A glutamate projecting from a loop is the landmark of this site on the cyclin-dependent kinases regulatory subunit, alongside a helix and a second, proline-containing loop. The binder is a nanobody, numbered sequentially along its chain rather than by an antibody scheme. All structures and binding effects here are computed, and none has been tested experimentally.

Target sequence: MSRQPRLLSSSERARLEEFQEAIHYSTRYSDDTFEYRHVMLPKNMLKAIPRDYFNSETGTLRILLEEEWRGLGITQSLGWEHYETHAPEPHILLFKRNK

Starting nanobody: EVQLLESGGGEVQPGGSLRLSCAASGFTFSTSVMSWYRQAPGKQREWVSTINVFDVDFYAESVKGRFTISRDNAKNTLYLQMSSLRAEDTAVYYCAAIGYIRVGGRYYKLPGSRYWGQGTLVTVKP

Predicted complex (target, then binder):
């Protein structure tokens, strides 16, 4: 059962646009099953992301749907899935896809 | 050993203000997610507020606009500024941390993962 994406408003999108060139994309790495990469957001970008993109009690980004993380300005090819959050580094999104 | 020591509780009239402090030691404060919880007599402990390592702050709906969480990494101290206090805010307030240790460039949760202070009592007189 899939969730409906929480899409950004025009004003929310506009606040995030200044950060797009500062988003950092790692090289890819793999195991026997998946390719992986991580995406690092600039730290001031987190303050501009709507709070309902977070698990409020833990302060981490929730697992985002493709439409949601693309809406933040993350650009990467098809097939990537956000699969894990990392509490000490909440600005890092971990992605995986099928080999 | 992780230690969290709350202070600043006391009695206050409705509409009043208090500032709670939580002195932390025994873990890397600057890389920890810090929270406040509260427990009223006979009720379950409830989440109040969280501040993450990038100082993004989060609040329960019941306190939003009235409470402000902050941290001072140089003093290893977490704060909760409470204003416009109401009788329903009466509770023991607890500081909480998810502690991480960095080994070889990686973060690991400390055993037990969440640490609690002893609490400080806030009483808002009727």
């Amino acid at each position: 059962m899939s969730r409906q994406p929480r899409l950004l408003s025009s004003s929310e999108r506009a606040r995030l646009e200044e950060f797009q060139e500062a988003i950092h994309y790692s090289t890819r790495y793999s195991d026997d099953t998946f390719e992986y990469r991580h995406v690092m957001l600039p730290k001031n970008m987190l303050k501009a992301i709507p709070r309902d993109y977070f698990n409020s009690e833990t302060g981490t980004l929730r697992i985002l749907l493709e439409e949601e993380w693309r809406g933040l300005g993350i650009t990467q090819s098809l097939g990537w899935e956000h699969y894990e959050t990392h509490a000490p580094e909440p600005h890092i999104l971990l992605f995986k896809r099928n080999k | 050993e992780v230690q969290l020591l709350e202070s600043g509780g006391g009695e206050v009239q409705p509409g009043g203000s208090l500032r709670l402090s939580c002195a932390a030691s025994g873990f890397t404060f600057s890389t920890s997610v810090m929270s406040w919880y509260r427990q009223a007599p006979g009720k379950q402990r409830e989440w109040v507020s969280t501040i993450n390592v990038f100082d993004v702050d989060f609040y329960a709906e019941s306190v939003k606009g009235r409470f402000t969480i902050s941290r001072d990494n140089a003093k290893n101290t977490l704060y909760l500024q409470m204003s416009s206090l109401r009788a329903e805010d009466t509770a023991v307030y607890y500081c909480a941390a998810i502690g991480y240790i960095r080994v070889g460039g990686r973060y690991y949760k400390l055993p037990g993962s969440r640490y609690w202070g002893q609490g400080t009592l806030v009483t808002v007189k009727p």

That glutamate, target Glu57, meets binder Tyr37, Trp47 and Thr50. Other CDR2 residues cover the target helix from Leu46 to Arg51, while CDR3 residues Tyr100 and Tyr107 rest on the target loop around Pro88. Each variant is built on the current lead, initially this starting sequence.

The binder carrying Asp57Asn and Tyr100Phe is predicted to roughly match the current lead. Binder position 57 loses its salt bridge to target Arg51 but keeps its backbone hydrogen bond there. The phenylalanine stays on target Pro88 while leaving Ala87. Neither the charge nor the hydroxyl looks essential, but the pair is not kept.

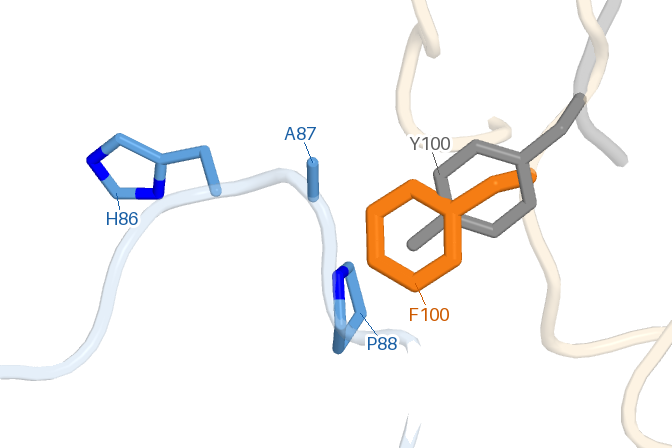
Tyr100Phe, with the old side chain in gray, the new one in orange and target His86, Ala87 and Pro88 in blue. Dashes in these pictures mark polar contacts in a single prediction; the text counts only contacts that most of the models share.

Thr31Ile, in CDR1, makes the binder superior to the current lead in predicted binding. Both side chains only graze target Pro88, so the benefit may be indirect. Binder Val33 gains contact with target Thr58, binder Val53 with Pro88, and binder Thr50 hydrogen-bonds to the target Ser56 backbone, although binder Tyr37 stops packing against Glu57. This variant becomes the current lead.

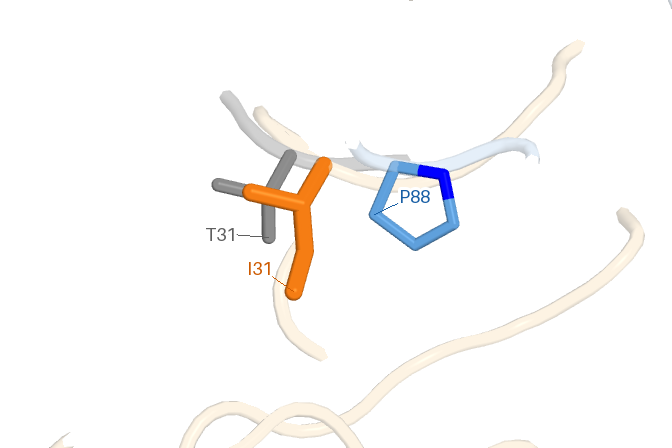
Thr31Ile beside target Pro88.

Tyr100Val seems to diminish modeled affinity sharply. The valine reaches target Pro88 but not Ala87, and the new contacts with target Ser56 and Thr58 disappear. Phenylalanine also gives up Ala87 without evident cost, so the likelier problem is losing a broad ring that can lie against proline.

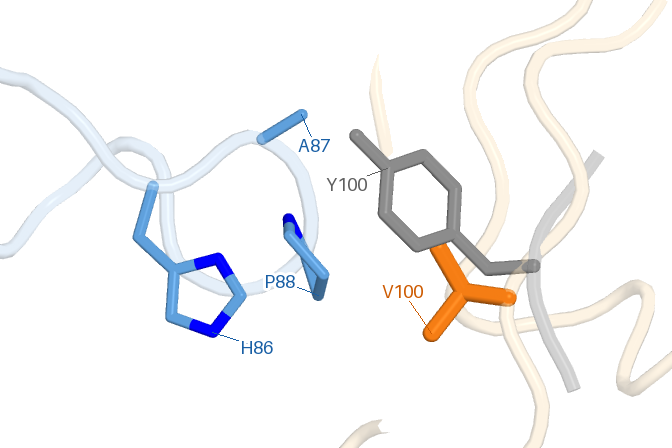
Tyr100Val with target His86, Ala87 and Pro88.

The binder bearing Asp57Tyr is expected to engage the target about as tightly as the current lead, which stays unchanged. Again the salt bridge to target Arg51 goes and the backbone hydrogen bond remains. That bond needs no particular side chain, which may explain the tolerance.

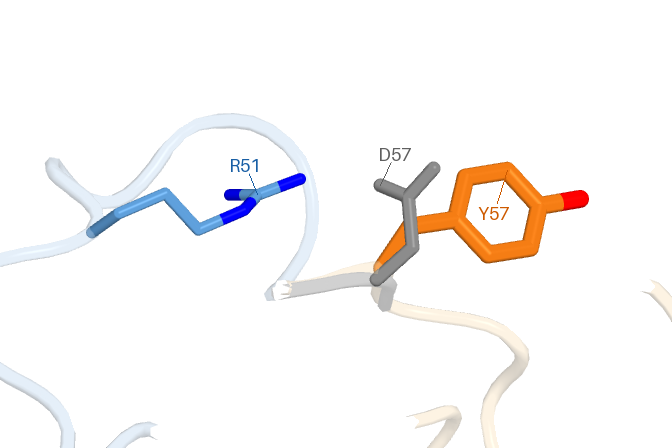
Asp57Tyr beside target Arg51.

For Tyr107Leu, predicted affinity is badly compromised. The tyrosine spans target His86, Pro88 and Glu89, whereas leucine reaches only Pro88. Being hydrophobic is apparently not enough without the ring's reach and flat face.

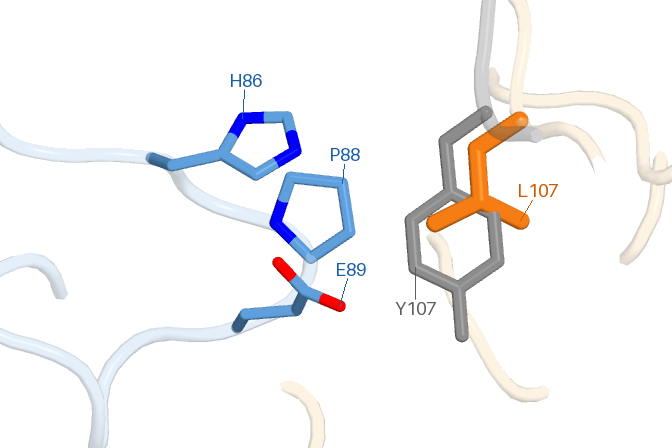
Tyr107Leu with target His86, Pro88 and Glu89.

With Tyr100Thr, binding is expected to fall far below that of the current lead. The short, polar threonine leaves target Ala87 and Pro88 and finds no stable partner, and binder Val53 also slips off Pro88. As with valine, a small branched side chain seems unable to fill in for the ring.

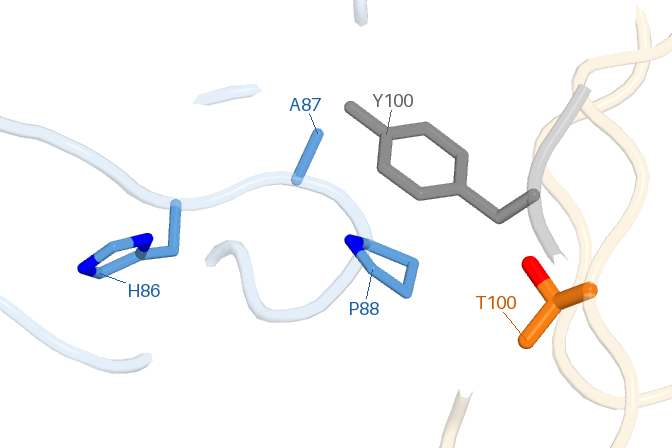
Tyr100Thr with target His86, Ala87 and Pro88.

The variant carrying Phe54Tyr and Phe58Thr in CDR2 is predicted to underperform the current lead by a wide margin. Binder Tyr54 keeps the old packing and adds a hydrogen bond to target His91. Binder Thr58 hydrogen-bonds to the target Ser56 backbone but abandons target Phe54 and Gly59. Lost aromatic packing plausibly outweighs the new bonds, though the two replacements cannot be separated.

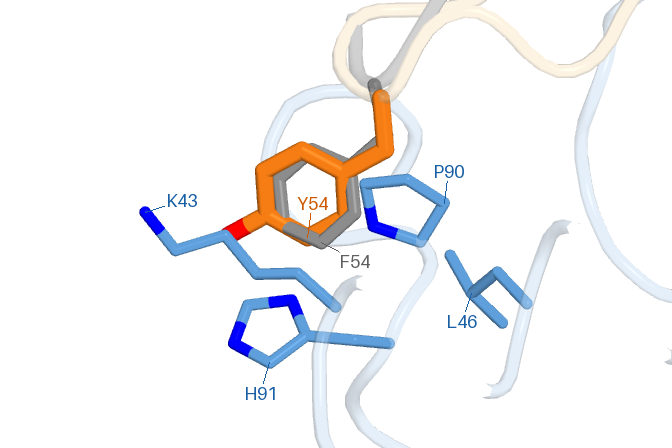
Phe54Tyr among target Lys43, Leu46, Pro90 and His91.

Ile31Tyr makes the binder inferior to the current lead in computed binding. The larger residue still only brushes target Pro88, while contacts with target Thr58 and the backbones of Ser56 and Glu57 are lost. The ring apparently adds bulk without useful surface.

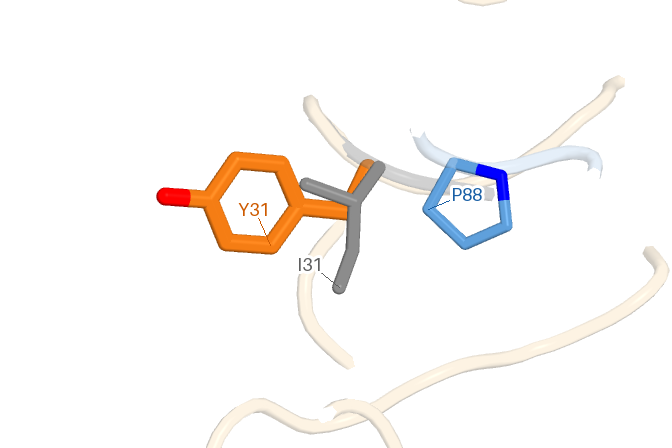
Ile31Tyr beside target Pro88.

Phe54Ala together with Ser113Gly seems to enhance predicted affinity. The binder's phenylalanine lies against target Lys43, Leu46, Pro90 and His91, whereas alanine merely skims Leu46, Lys47 and Pro90. Position 113, in CDR3, has no lasting target contact either way. Binder Tyr37 regains its packing on target Glu57, but the contacts do not really explain the gain, and neither replacement can claim it alone. Both are carried forward.

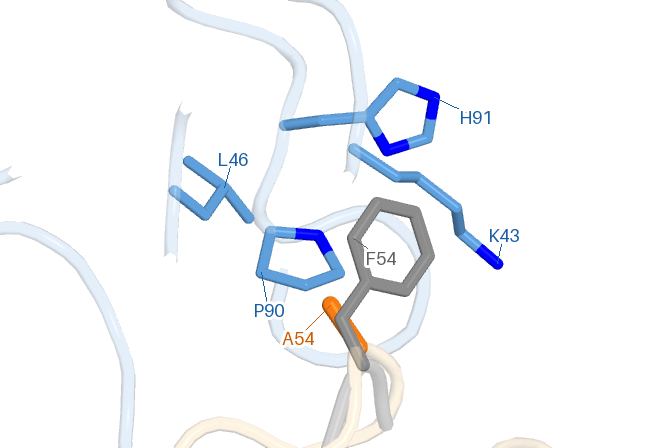
Phe54Ala among target Lys43, Leu46, Pro90 and His91.

The binder bearing Val53Thr is modeled as engaging the target more tightly than the current lead. Threonine has nearly the shape of valine and stays against target Pro88, giving up Pro90 but adding a hydrogen bond to the Pro88 backbone. A proline's backbone carbonyl is a ready acceptor, which probably favors a hydroxyl here. This replacement joins the current lead.

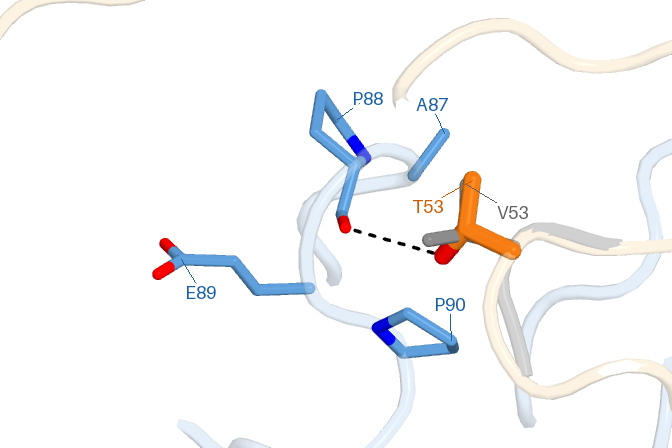
Val53Thr with target Ala87, Pro88, Glu89 and Pro90.

For Val33Gly with Tyr100Asn, computed affinity is compromised. Glycine removes the CDR1 contact with target Thr58, and asparagine hardly reaches target Ala87 and Pro88. The hydrogen bond from binder Thr53 also goes. Either replacement could be responsible, since both remove packing surface.

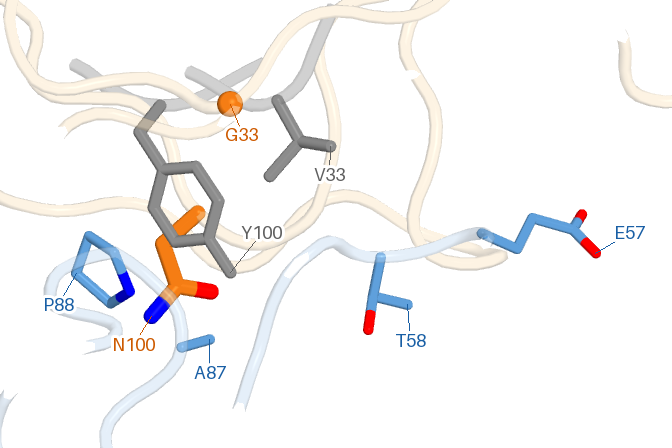
Tyr100Asn and Val33Gly with target Glu57, Thr58, Ala87 and Pro88.

With Ile31Asn, binding is expected to decrease relative to the current lead. The glancing contact with target Pro88 persists, but binder Val33 leaves target Thr58. That contact is also absent with threonine or tyrosine at binder position 31, so isoleucine may help position CDR1.

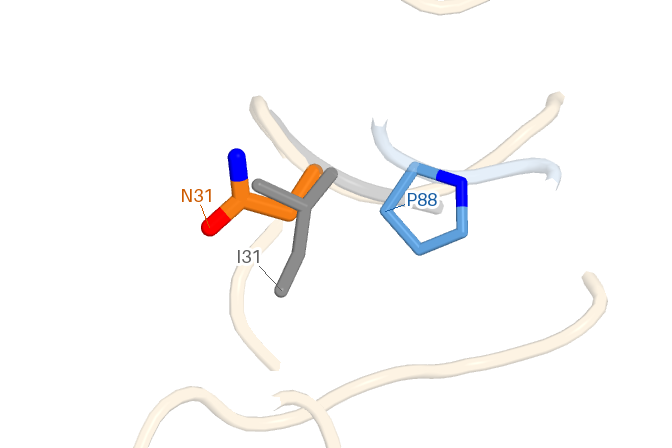
Ile31Asn beside target Pro88.

The binder carrying Tyr107Arg is predicted to fall well short of the current lead. Arginine forms a salt bridge with target Glu89 but leaves His86 and Pro88. Target Pro88 also loses its packing with binder Tyr100 and its hydrogen bond with binder Thr53. A charge pair that competes with water is probably poor compensation for so much lost contact.

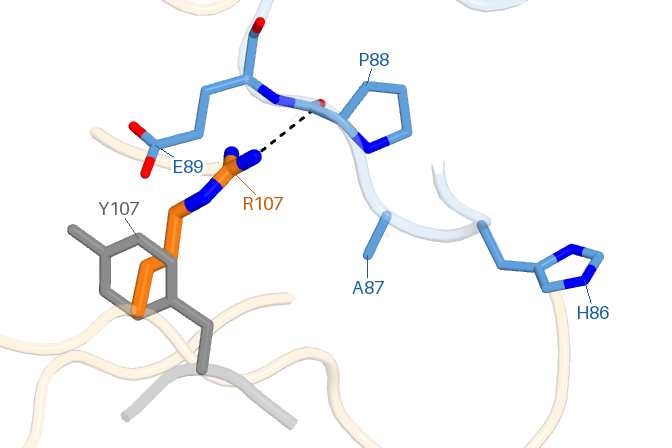
Tyr107Arg with target His86, Ala87, Pro88 and Glu89.

Tyr107Leu, now on the updated background, leaves the binder inferior to the current lead in predicted binding. Leucine again keeps target Pro88 and loses His86 and Glu89. The penalty is milder this time, for reasons these contacts do not reveal.

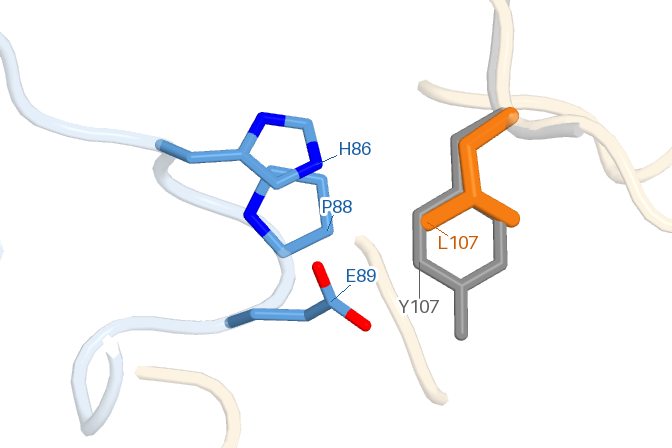
Tyr107Leu beside target His86, Pro88 and Glu89.

Ser35Arg, in CDR1, appears to diminish computed affinity. Serine scarcely meets target Glu57, while arginine packs against it, forms a salt bridge and hydrogen-bonds to its backbone. Binder Arg114 also pairs with that glutamate, but binder Tyr37 loses its packing there. Crowding, or the cost of stripping water from charges, may outweigh the added contacts.

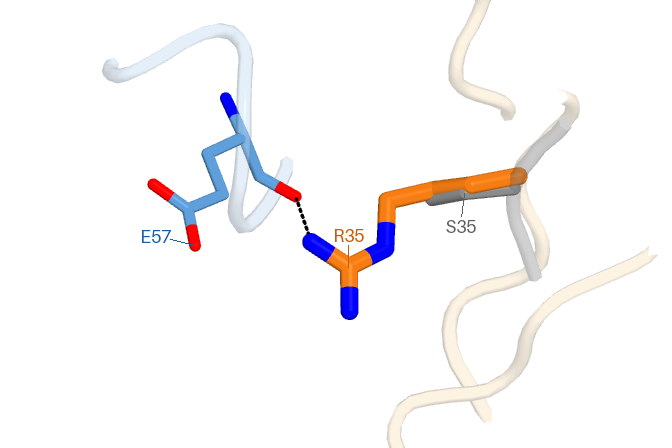
Ser35Arg beside target Glu57.

The binder bearing Val56Asn and Phe58His is expected to hold the target much less tightly than the current lead. Valine's packing against target Leu46, Lys47 and Arg51 dwindles to light touches, histidine misses target Gly59, and binder Asp57 loses its salt bridge. The helix probably prefers nonpolar partners for its leucine and the carbon stems of its lysine and arginine, though the blame cannot be divided between the replacements.

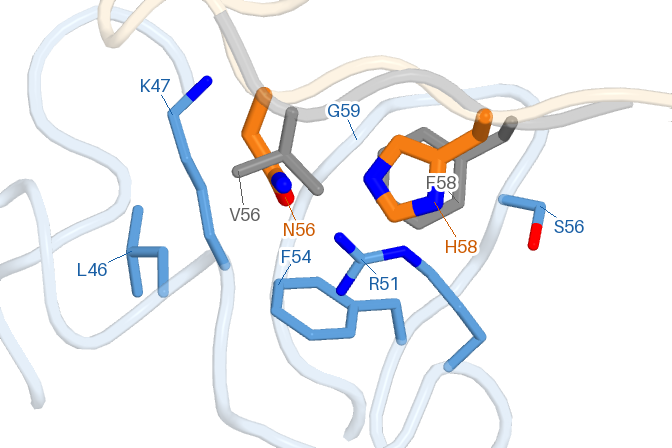
Phe58His and Val56Asn with target Leu46, Lys47, Arg51, Phe54, Ser56 and Gly59.

The best-ranked design combines Thr31Ile, Val53Thr, Phe54Ala and Ser113Gly. Its predicted binding is far better than that of the start, and its interface is modeled with confidence.

Final nanobody: EVQLLESGGGEVQPGGSLRLSCAASGFTFSISVMSWYRQAPGKQREWVSTINTADVDFYAESVKGRFTISRDNAKNTLYLQMSSLRAEDTAVYYCAAIGYIRVGGRYYKLPGGRYWGQGTLVTVKP

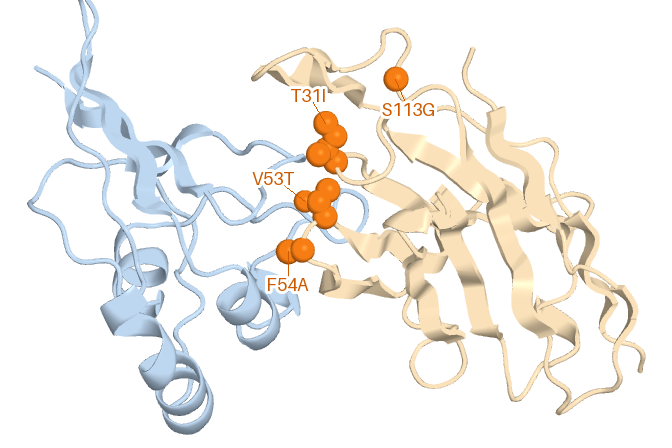
The final complex, with the target in pale blue, the binder in pale orange and side chains that differ from the start as orange spheres.

Around target Pro88, the predictions favor aromatic rings at binder positions 100 and 107, plus a threonine at 53 to hydrogen-bond to the backbone. Along the target helix and the loop after it, they favor nonpolar binder Val56 and Phe58, although the evidence comes from paired replacements. The target's Ser56 to Gly59 stretch is held by binder Val33, Tyr37, Trp47, Thr50 and Asn52, through a mix of packing and neutral hydrogen bonds. Elsewhere on the binder, isoleucine is preferred at 31, Ala54 and Gly113 are favored as a pair, and position 57 tolerates losing its charge.

The models disfavor small or aliphatic substitutes for binder Tyr100 and Tyr107, polar residues at binder positions 56 and 58, and arginine at 35 or 107, where a new salt bridge comes at the expense of existing packing.